# Designing a minibinder against Alba

The target is the archaeal DNA/RNA-binding protein Alba.

Target sequence: MSNDNSIFIGNGPFMNYVTSVVMQFTSGKSDEVVIKARGKLISRAVDVAELVVNDFFKDVVSVQKVEIGSEVFEEKDKDKEVRVSTIEITLVKSKE

Starting binder sequence: NPAIEKLADEFVELGGKLPGASIAEFKQILNELTERIDKARAAGNSEKALRVIAKLVRIFEEQYKEKVAAAQ

Co-folded model of the target and the binder:
């Protein structure tokens, strides 16, 4: 089973996502956080990651990898598929 | 460090109330967060962790200033 160290970016307040990521690292609960988003929220995920790395944890936390993809969903009443872009941004604590 | 873990959990909860808070509530929450940082520092907890947490408060303080300015 994979660890649930993921934070899904939604339409909630921006700083709530930032605070959650910052506190995951600060509390020592995890050395890794994965920020996930879909569609229009992808830019928001990048903004969260950049703020955390550059403003809170410069030289301590870095972006390990960025994974892009898509998900396909079927709309119930329209008999068609909708493709939505996805991103997963993995932040990791350096040993130093 | 259980004390830092507790403080972090409290910050997520209290900070989450800020977006919907009135000006008075925002100020009250900021004062409470600052007090909790001060108590943790006086108890000898990790200065490194507390500096990160205090930086969050400074960002929230800037948001408070903007909220007050917008109301004037």
């Amino acid at each position: 089973m994979s660890n649930d160290n993921s934070i899904f970016i939604g339409n909630g307040p921006f700083m709530n996502y930032v605070t959650s990521v910052v506190m995951q690292f600060t509390s020592g609960k995890s050395d890794e956080v994965v920020i996930k988003a879909r569609g229009k929220l992808i830019s928001r995920a990048v903004d969260v990651a950049e703020l955390v790395v550059n403003d809170f944890f410069k030289d301590v936390v870095s972006v390990q990898k960025v994974e892009i993809g898509s998900e396909v969903f079927e709309e119930k009443d329209k008999d068609k598929e909708v493709r939505v872009s996805t991103i997963e941004i993995t932040l990791v604590k350096s040993k130093e | 460090n259980p004390a830092i873990e507790k403080l972090a959990d409290e910050f997520v909860e209290l900070g989450g109330k800020l977006p919907g808070a009135s000006i008075a509530e925002f100020k009250q929450i900021l004062n409470e967060l600052t007090e909790r940082i001060d108590k943790a520092r006086a108890a000898g907890n990790s200065e490194k962790a507390l500096r990160v947490i205090a930086k969050l408060v400074r960002i929230f303080e800037e948001q408070y200033k903007e909220k007050v300015a917008a109301a004037q």

All structures and binding outcomes described here are computational predictions, and none has been measured.

## Helix 1 and the adjoining loop

Design 1 introduces E5Q into the starting binder, which serves as the initial baseline. The mutant is predicted to underperform it by a wide margin. Binder Glu5, in helix 1, rests against target Ser27, whereas with Gln5 the binder cannot be placed reliably on the target. Glutamine is similar in size but neutral, so the negative charge may matter, although the serine contact does not explain why.

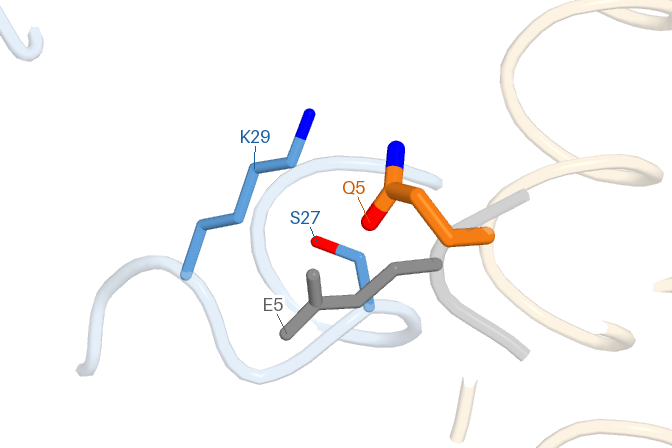
E5Q is overlaid on the baseline pose near target Ser27 and Lys29, with the old side chain gray, the new one orange and target residues blue. The close-ups each come from a single predicted structure, whose polar contacts are dashed; some don't hold up in repeat predictions, and the text doesn't count them.

Design 2 combines P19D and Y64F, and predicted affinity falls sharply from the baseline. Binder Pro19, in the loop after helix 1, lies against target Pro13, while binder Tyr64 in helix 3 has no consistent partner on the target. The mutant has no dependable binding geometry, and the effects of the two mutations cannot be separated.

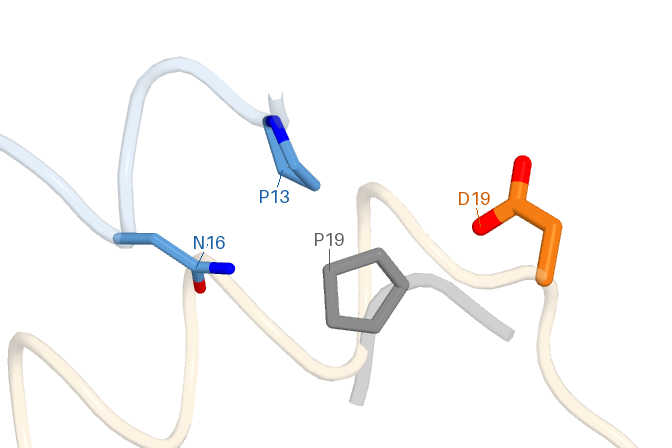
P19D is overlaid on the baseline pose beside target Pro13 and Asn16.

Design 3 carries G15V and V52P, and its modelled complex appears more stable than the baseline. In helix 1, binder Gly15 only grazes target Asn16, but Val15 settles against target Thr19. In helix 3, Pro52 keeps the contact that valine makes with target Phe57, while binder Leu56 loses touch with target Met23. Valine may supply nonpolar surface that glycine lacks, and proline may suit the aromatic ring, but neither can be credited alone. This design becomes the baseline.

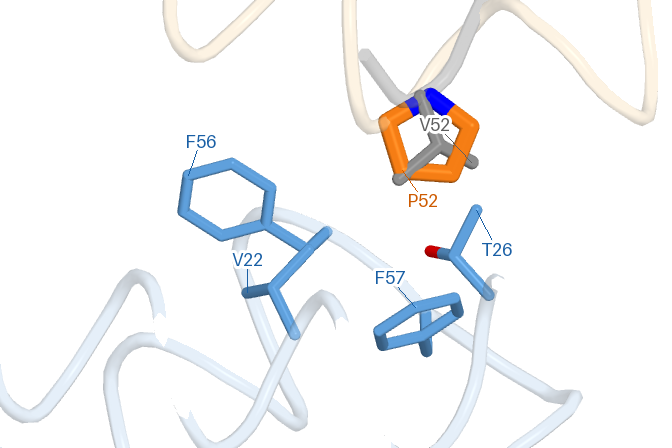
V52P is shown with target Val22, Thr26, Phe56 and Phe57.

## Helix 3 and the hydrophobic patch

In design 4, the binder with P52I and L56A is expected to bind far more weakly than the baseline. Binder Pro52 meets target Phe57, and binder Leu56 nestles among target Thr19, Val22 and Phe56. After mutation, no convincing bound arrangement emerges. Alanine is probably too short to fill the space that leucine occupies, though isoleucine may also contribute to the loss.

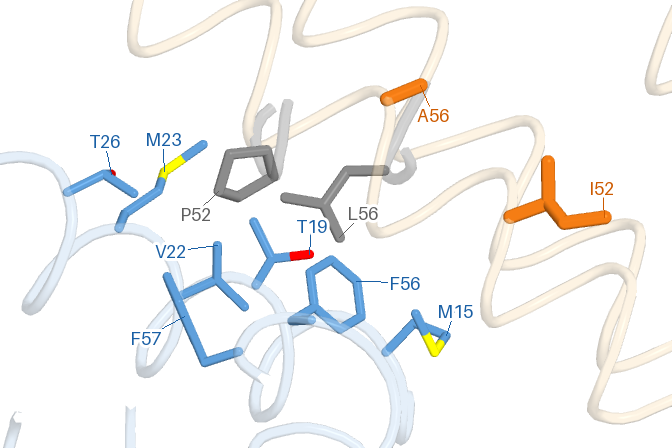
L56A and P52I are shown with target residues including Thr19, Val22, Phe56 and Phe57.

Design 5 pairs K55H with L56W, and computed affinity drops far below the baseline. Binder Lys55 lies along target Asp55 and Phe56 and hydrogen-bonds to the backbone of that aspartate. Histidine has less reach, and tryptophan needs more room than the leucine it replaces. Either could disturb this face of helix 3, but the mutant's placement is too uncertain to assign new contacts.

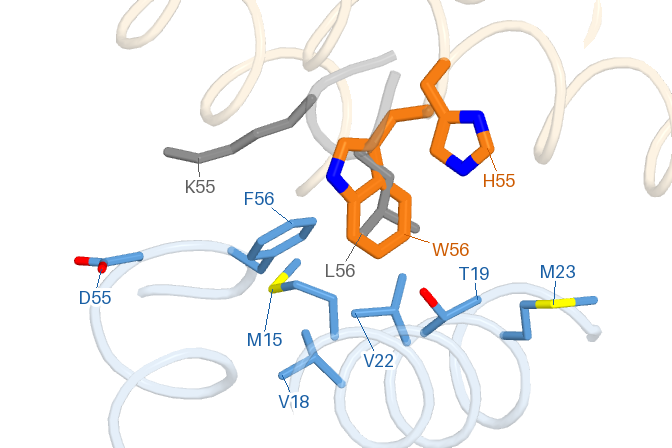
L56W and K55H are shown with target residues including Thr19, Val22, Asp55 and Phe56.

Design 6 carries L56W alone, and the predicted complex is much less stable than the baseline. Binder Trp56 still touches target Thr19, Val22 and Phe56, but the binder sits differently on the target. The tryptophan is thus sufficient for a large loss, plausibly because its rigid ring cannot fit without displacing the binder. Keeping the same neighbors does not guarantee the same fit.

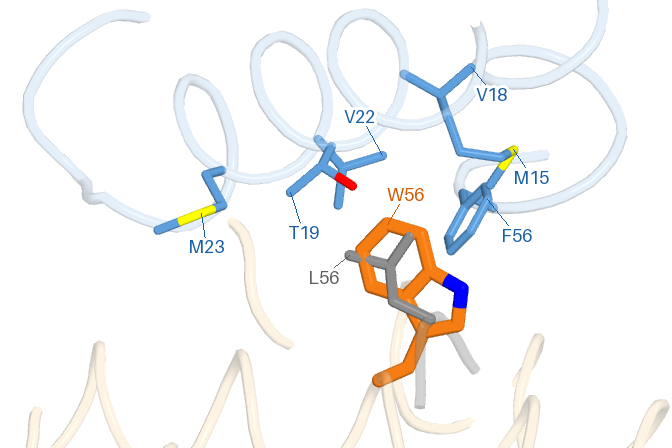
L56W is shown among target Met15, Val18, Thr19, Val22, Met23 and Phe56.

## The loop facing target Pro13

In design 7, the binder with F11L and P19T is predicted to underperform the baseline. In helix 1, Leu11 retains the contact that phenylalanine makes with target Met23. Binder Thr19 stays against target Pro13 and adds a hydrogen bond to target Asn16. The smaller leucine may cover the methionine less well, and an exposed hydrogen bond often gains little because it replaces bonds to water. Neither mutation is isolated here.

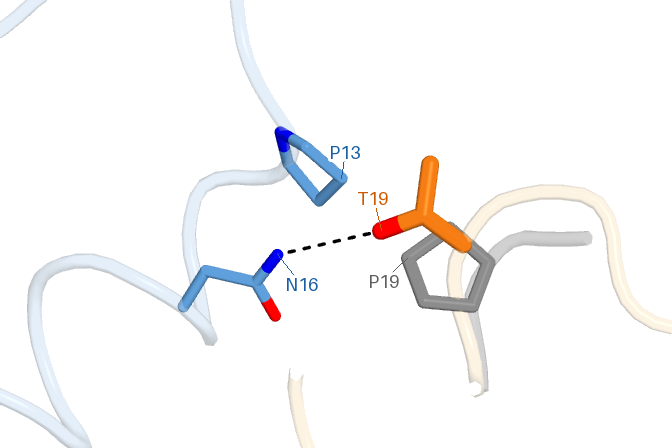
P19T is shown beside target Pro13 and Asn16.

Design 8 introduces V15G and P19E, and predicted affinity decreases steeply relative to the baseline. Returning to glycine removes the contact with target Thr19 and leaves only a faint touch on target Asn16. Binder Glu19 remains against target Pro13, and binder Leu56 regains target Met23. The result is consistent with a useful role for binder Val15, although the glutamate could share responsibility.

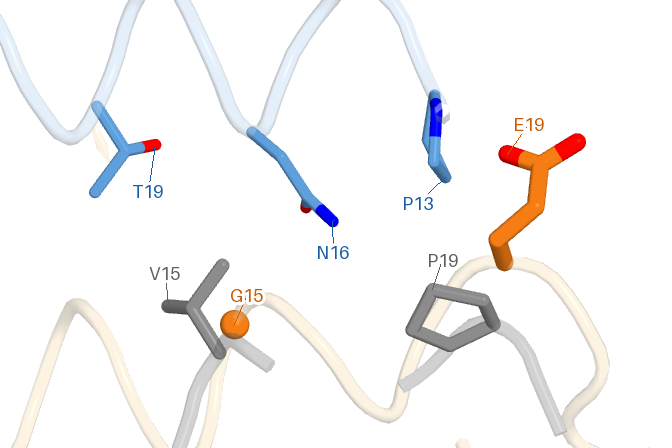
P19E and V15G are shown with target Pro13, Asn16 and Thr19.

Design 9 carries P19D and A40M, and its modelled complex appears more stable than the baseline. Binder Asp19 keeps the contact with target Pro13. In helix 2, where Ala40 makes no lasting contact, the longer Met40 just reaches target Met23. Along helix 1, Phe11 gains target Thr19, Ile4 moves from target Thr26 to Ser27, and Glu5 leaves that serine.

Methionine may help by adjusting how the binder's helices sit, but the gain belongs to the pair. P19D also appears in design 2, so its presence in a poor combination does not rule it out in another setting. Both mutations enter the baseline.

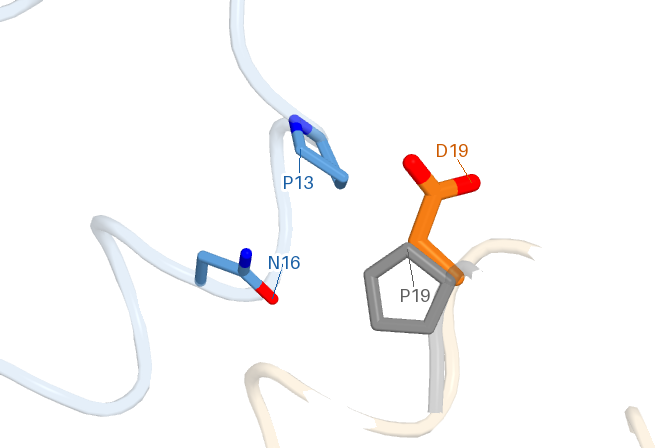
P19D is shown next to target Pro13 and Asn16.

## Along the target helix from Met15 to Ser27

In design 10, the binder with L56Q is predicted to fall far short of the baseline. Binder Leu56 contacts target Thr19, Val22 and Phe56, while the glutamine variant finds no well-defined position on the target. Glutamine is close to leucine in size, so the likely problem is the cost of burying a polar amide on a largely nonpolar patch. Together with the alanine and tryptophan variants, this suggests that both size and hydrophobicity matter here.

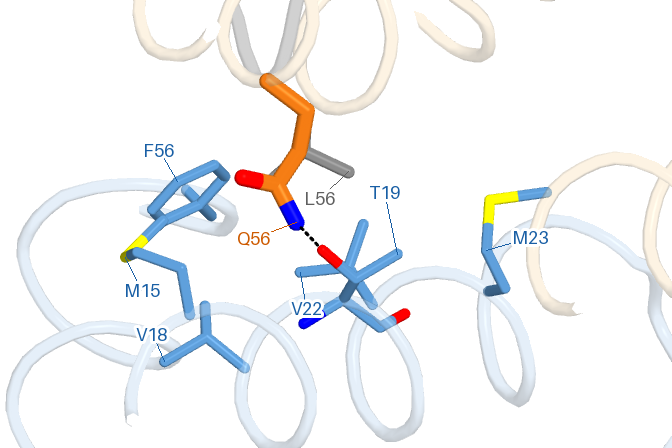
L56Q is shown among target Met15, Val18, Thr19, Val22, Met23 and Phe56.

Design 11 combines T34V and F60Y, and computed affinity stays at about the baseline level. Binder position 34, in helix 2, has no persistent target contact with either residue. In helix 3, Tyr60 preserves the packing of phenylalanine against target Met15 and adds hydrogen bonds to that residue's backbone and to target Asn16 and Thr19. Helix 1 contacts also rearrange around target Thr26 and Ser27. The new bonds may only repay the cost of stripping water from the hydroxyl group, and the mutations are not kept.

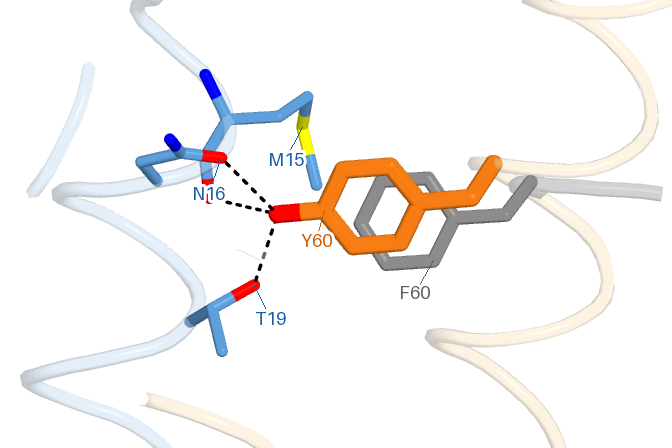
F60Y is shown with target Met15, Asn16 and Thr19.

Design 12 carries A8Y and I53S, and the predicted complex appears about as stable as the baseline. In helix 1, Ala8 touches target Met23, and Tyr8 extends this contact to target Thr26 and Ser27. In helix 3, replacing Ile53 with serine reduces the packing against target Met23 and Thr26 to a glancing touch. A gain on one helix may offset a loss on the other, or both mutations may be nearly neutral. The baseline is unchanged.

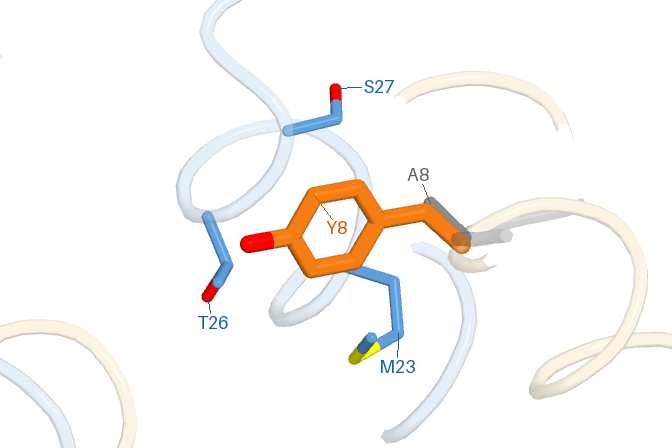
A8Y is shown with target Met23, Thr26 and Ser27.

In design 13, the binder with I53K and Q63S is expected to bind much more weakly than the baseline. Binder Lys53 keeps target Thr26 but loses Met23, and binder Ser63 gives up the marginal contact of glutamine with target Met15. Binder Ile4, Ala8 and Phe11 also lose target Ser27, Met23 and Thr19, respectively. Since serine at position 53 is tolerated alongside Tyr8, a charge near the nonpolar methionine is a plausible cause, though Q63S cannot be excluded.

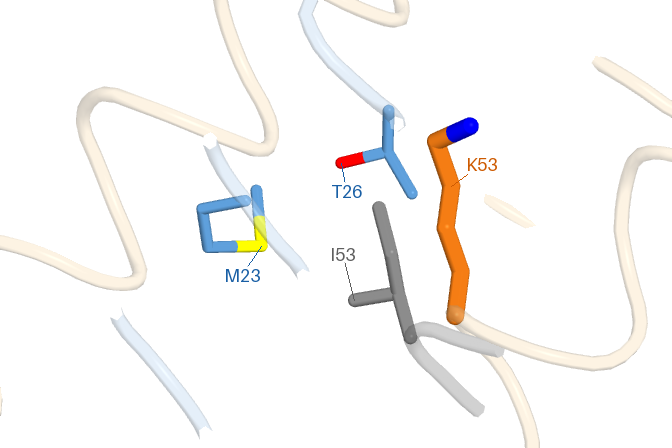
I53K is shown beside target Met23 and Thr26.

Design 14 makes the single mutation F11H, and predicted affinity decreases greatly from the baseline. Binder Phe11 spans target Thr19 and Met23, whereas His11 holds only the methionine. Binder Glu5 regains target Ser27 without making up the difference. Histidine is smaller and more polar, so this result, like that of the leucine in design 7, suggests a preference for a large nonpolar ring.

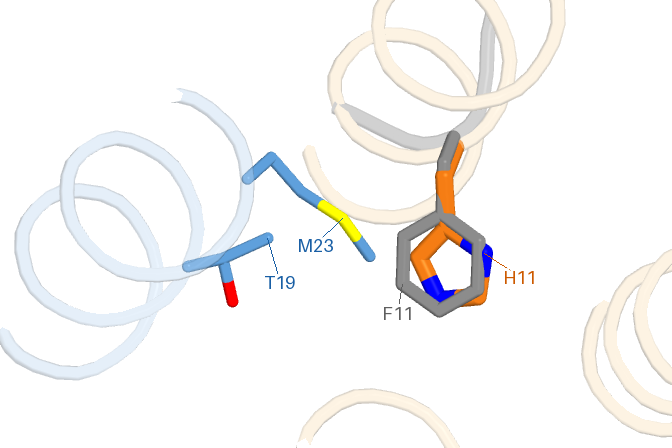
F11H is shown beside target Thr19 and Met23.

## The rim around target Thr26 and Lys29

Design 15 carries D9Q and V12Y, both in helix 1, and its modelled complex appears far less stable than the baseline. Binder Asp9 forms a salt bridge with target Lys29, while the neutral Gln9 finds no regular partner. Binder Val12 sits against target Met23, but the bulkier Tyr12 meets target Ser20 instead. Losing the charge pair, the hydrophobic contact or both could account for the result.

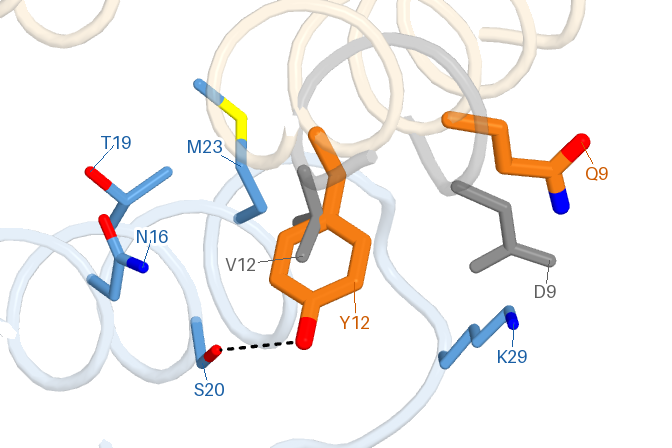
V12Y and D9Q are shown with target Asn16, Thr19, Ser20, Met23 and Lys29.

In design 16, the binder with A49N is predicted to outbind the baseline. Binder Ala49, early in helix 3, hardly reaches target Thr26, whereas the longer Asn49 rests against it. Binder Pro52 also gains contact with this threonine, and binder Asn45, in the preceding loop, hydrogen-bonds to its backbone. Binder Lys55 loses its packing against target Asp55 but keeps the backbone hydrogen bond. The improvement belongs to A49N, probably because a modest polar side chain closes a gap at the rim. The mutation is carried forward.

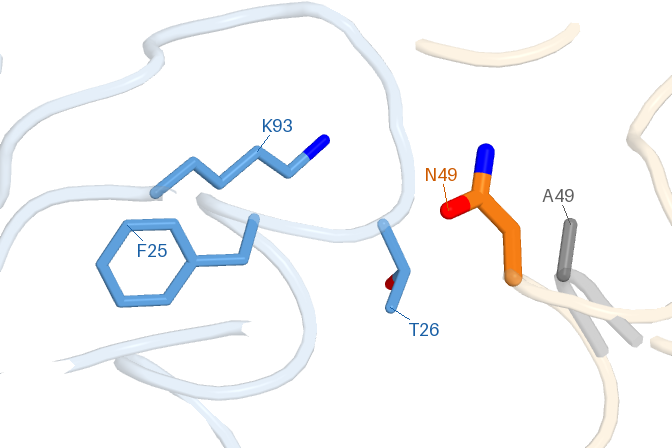
A49N is shown with target Phe25, Thr26 and Lys93.

## The interface as a whole

Design 16 is the best overall. It carries G15V, P19D, A40M, A49N and V52P, has a confidently modelled interface, and is predicted to bind far better than the starting binder.

Final binder sequence: NPAIEKLADEFVELVGKLDGASIAEFKQILNELTERIDKMRAAGNSEKNLRPIAKLVRIFEEQYKEKVAAAQ

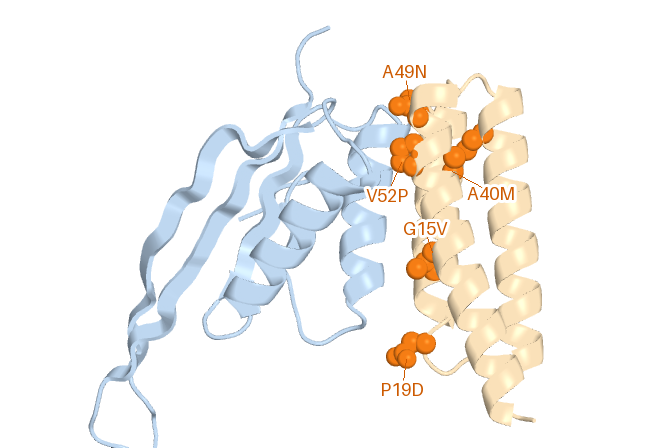
The final complex is shown with the target pale blue, the binder pale orange and the side chains that differ from the start as orange spheres.

The predictions favor a closely fitted nonpolar face built from binder helices 1 and 3. The clearest preferences are a medium-sized aliphatic residue, Leu56, against target Thr19, Val22 and Phe56, and a nonpolar aromatic residue, Phe11, over target Thr19 and Met23. Binder Ala8, Val12, Met40 and Ile53 surround that methionine, and binder Val15 covers target Thr19. Binder Pro52, Ile59 and Phe60 extend the face across target Phe57, Phe56 and Met15.

At the rim, the predictions favor binder Asn49 against target Thr26 and an acidic residue at binder position 5, which in the final model lies against target Lys29. They also support keeping the salt bridge from binder Asp9 to that lysine and the hydrogen bond from binder Lys55 to target Asp55, although this evidence comes from paired mutations. They disfavor a bulky or polar residue at binder position 56 and histidine at 11 and, less certainly, alanine at 56, glycine at 15, a large ring at 12 and a positive charge at 53. Extra hydrogen bonds around target Asn16 bring no predicted gain in the combinations tried, so preserving the nonpolar fit takes priority.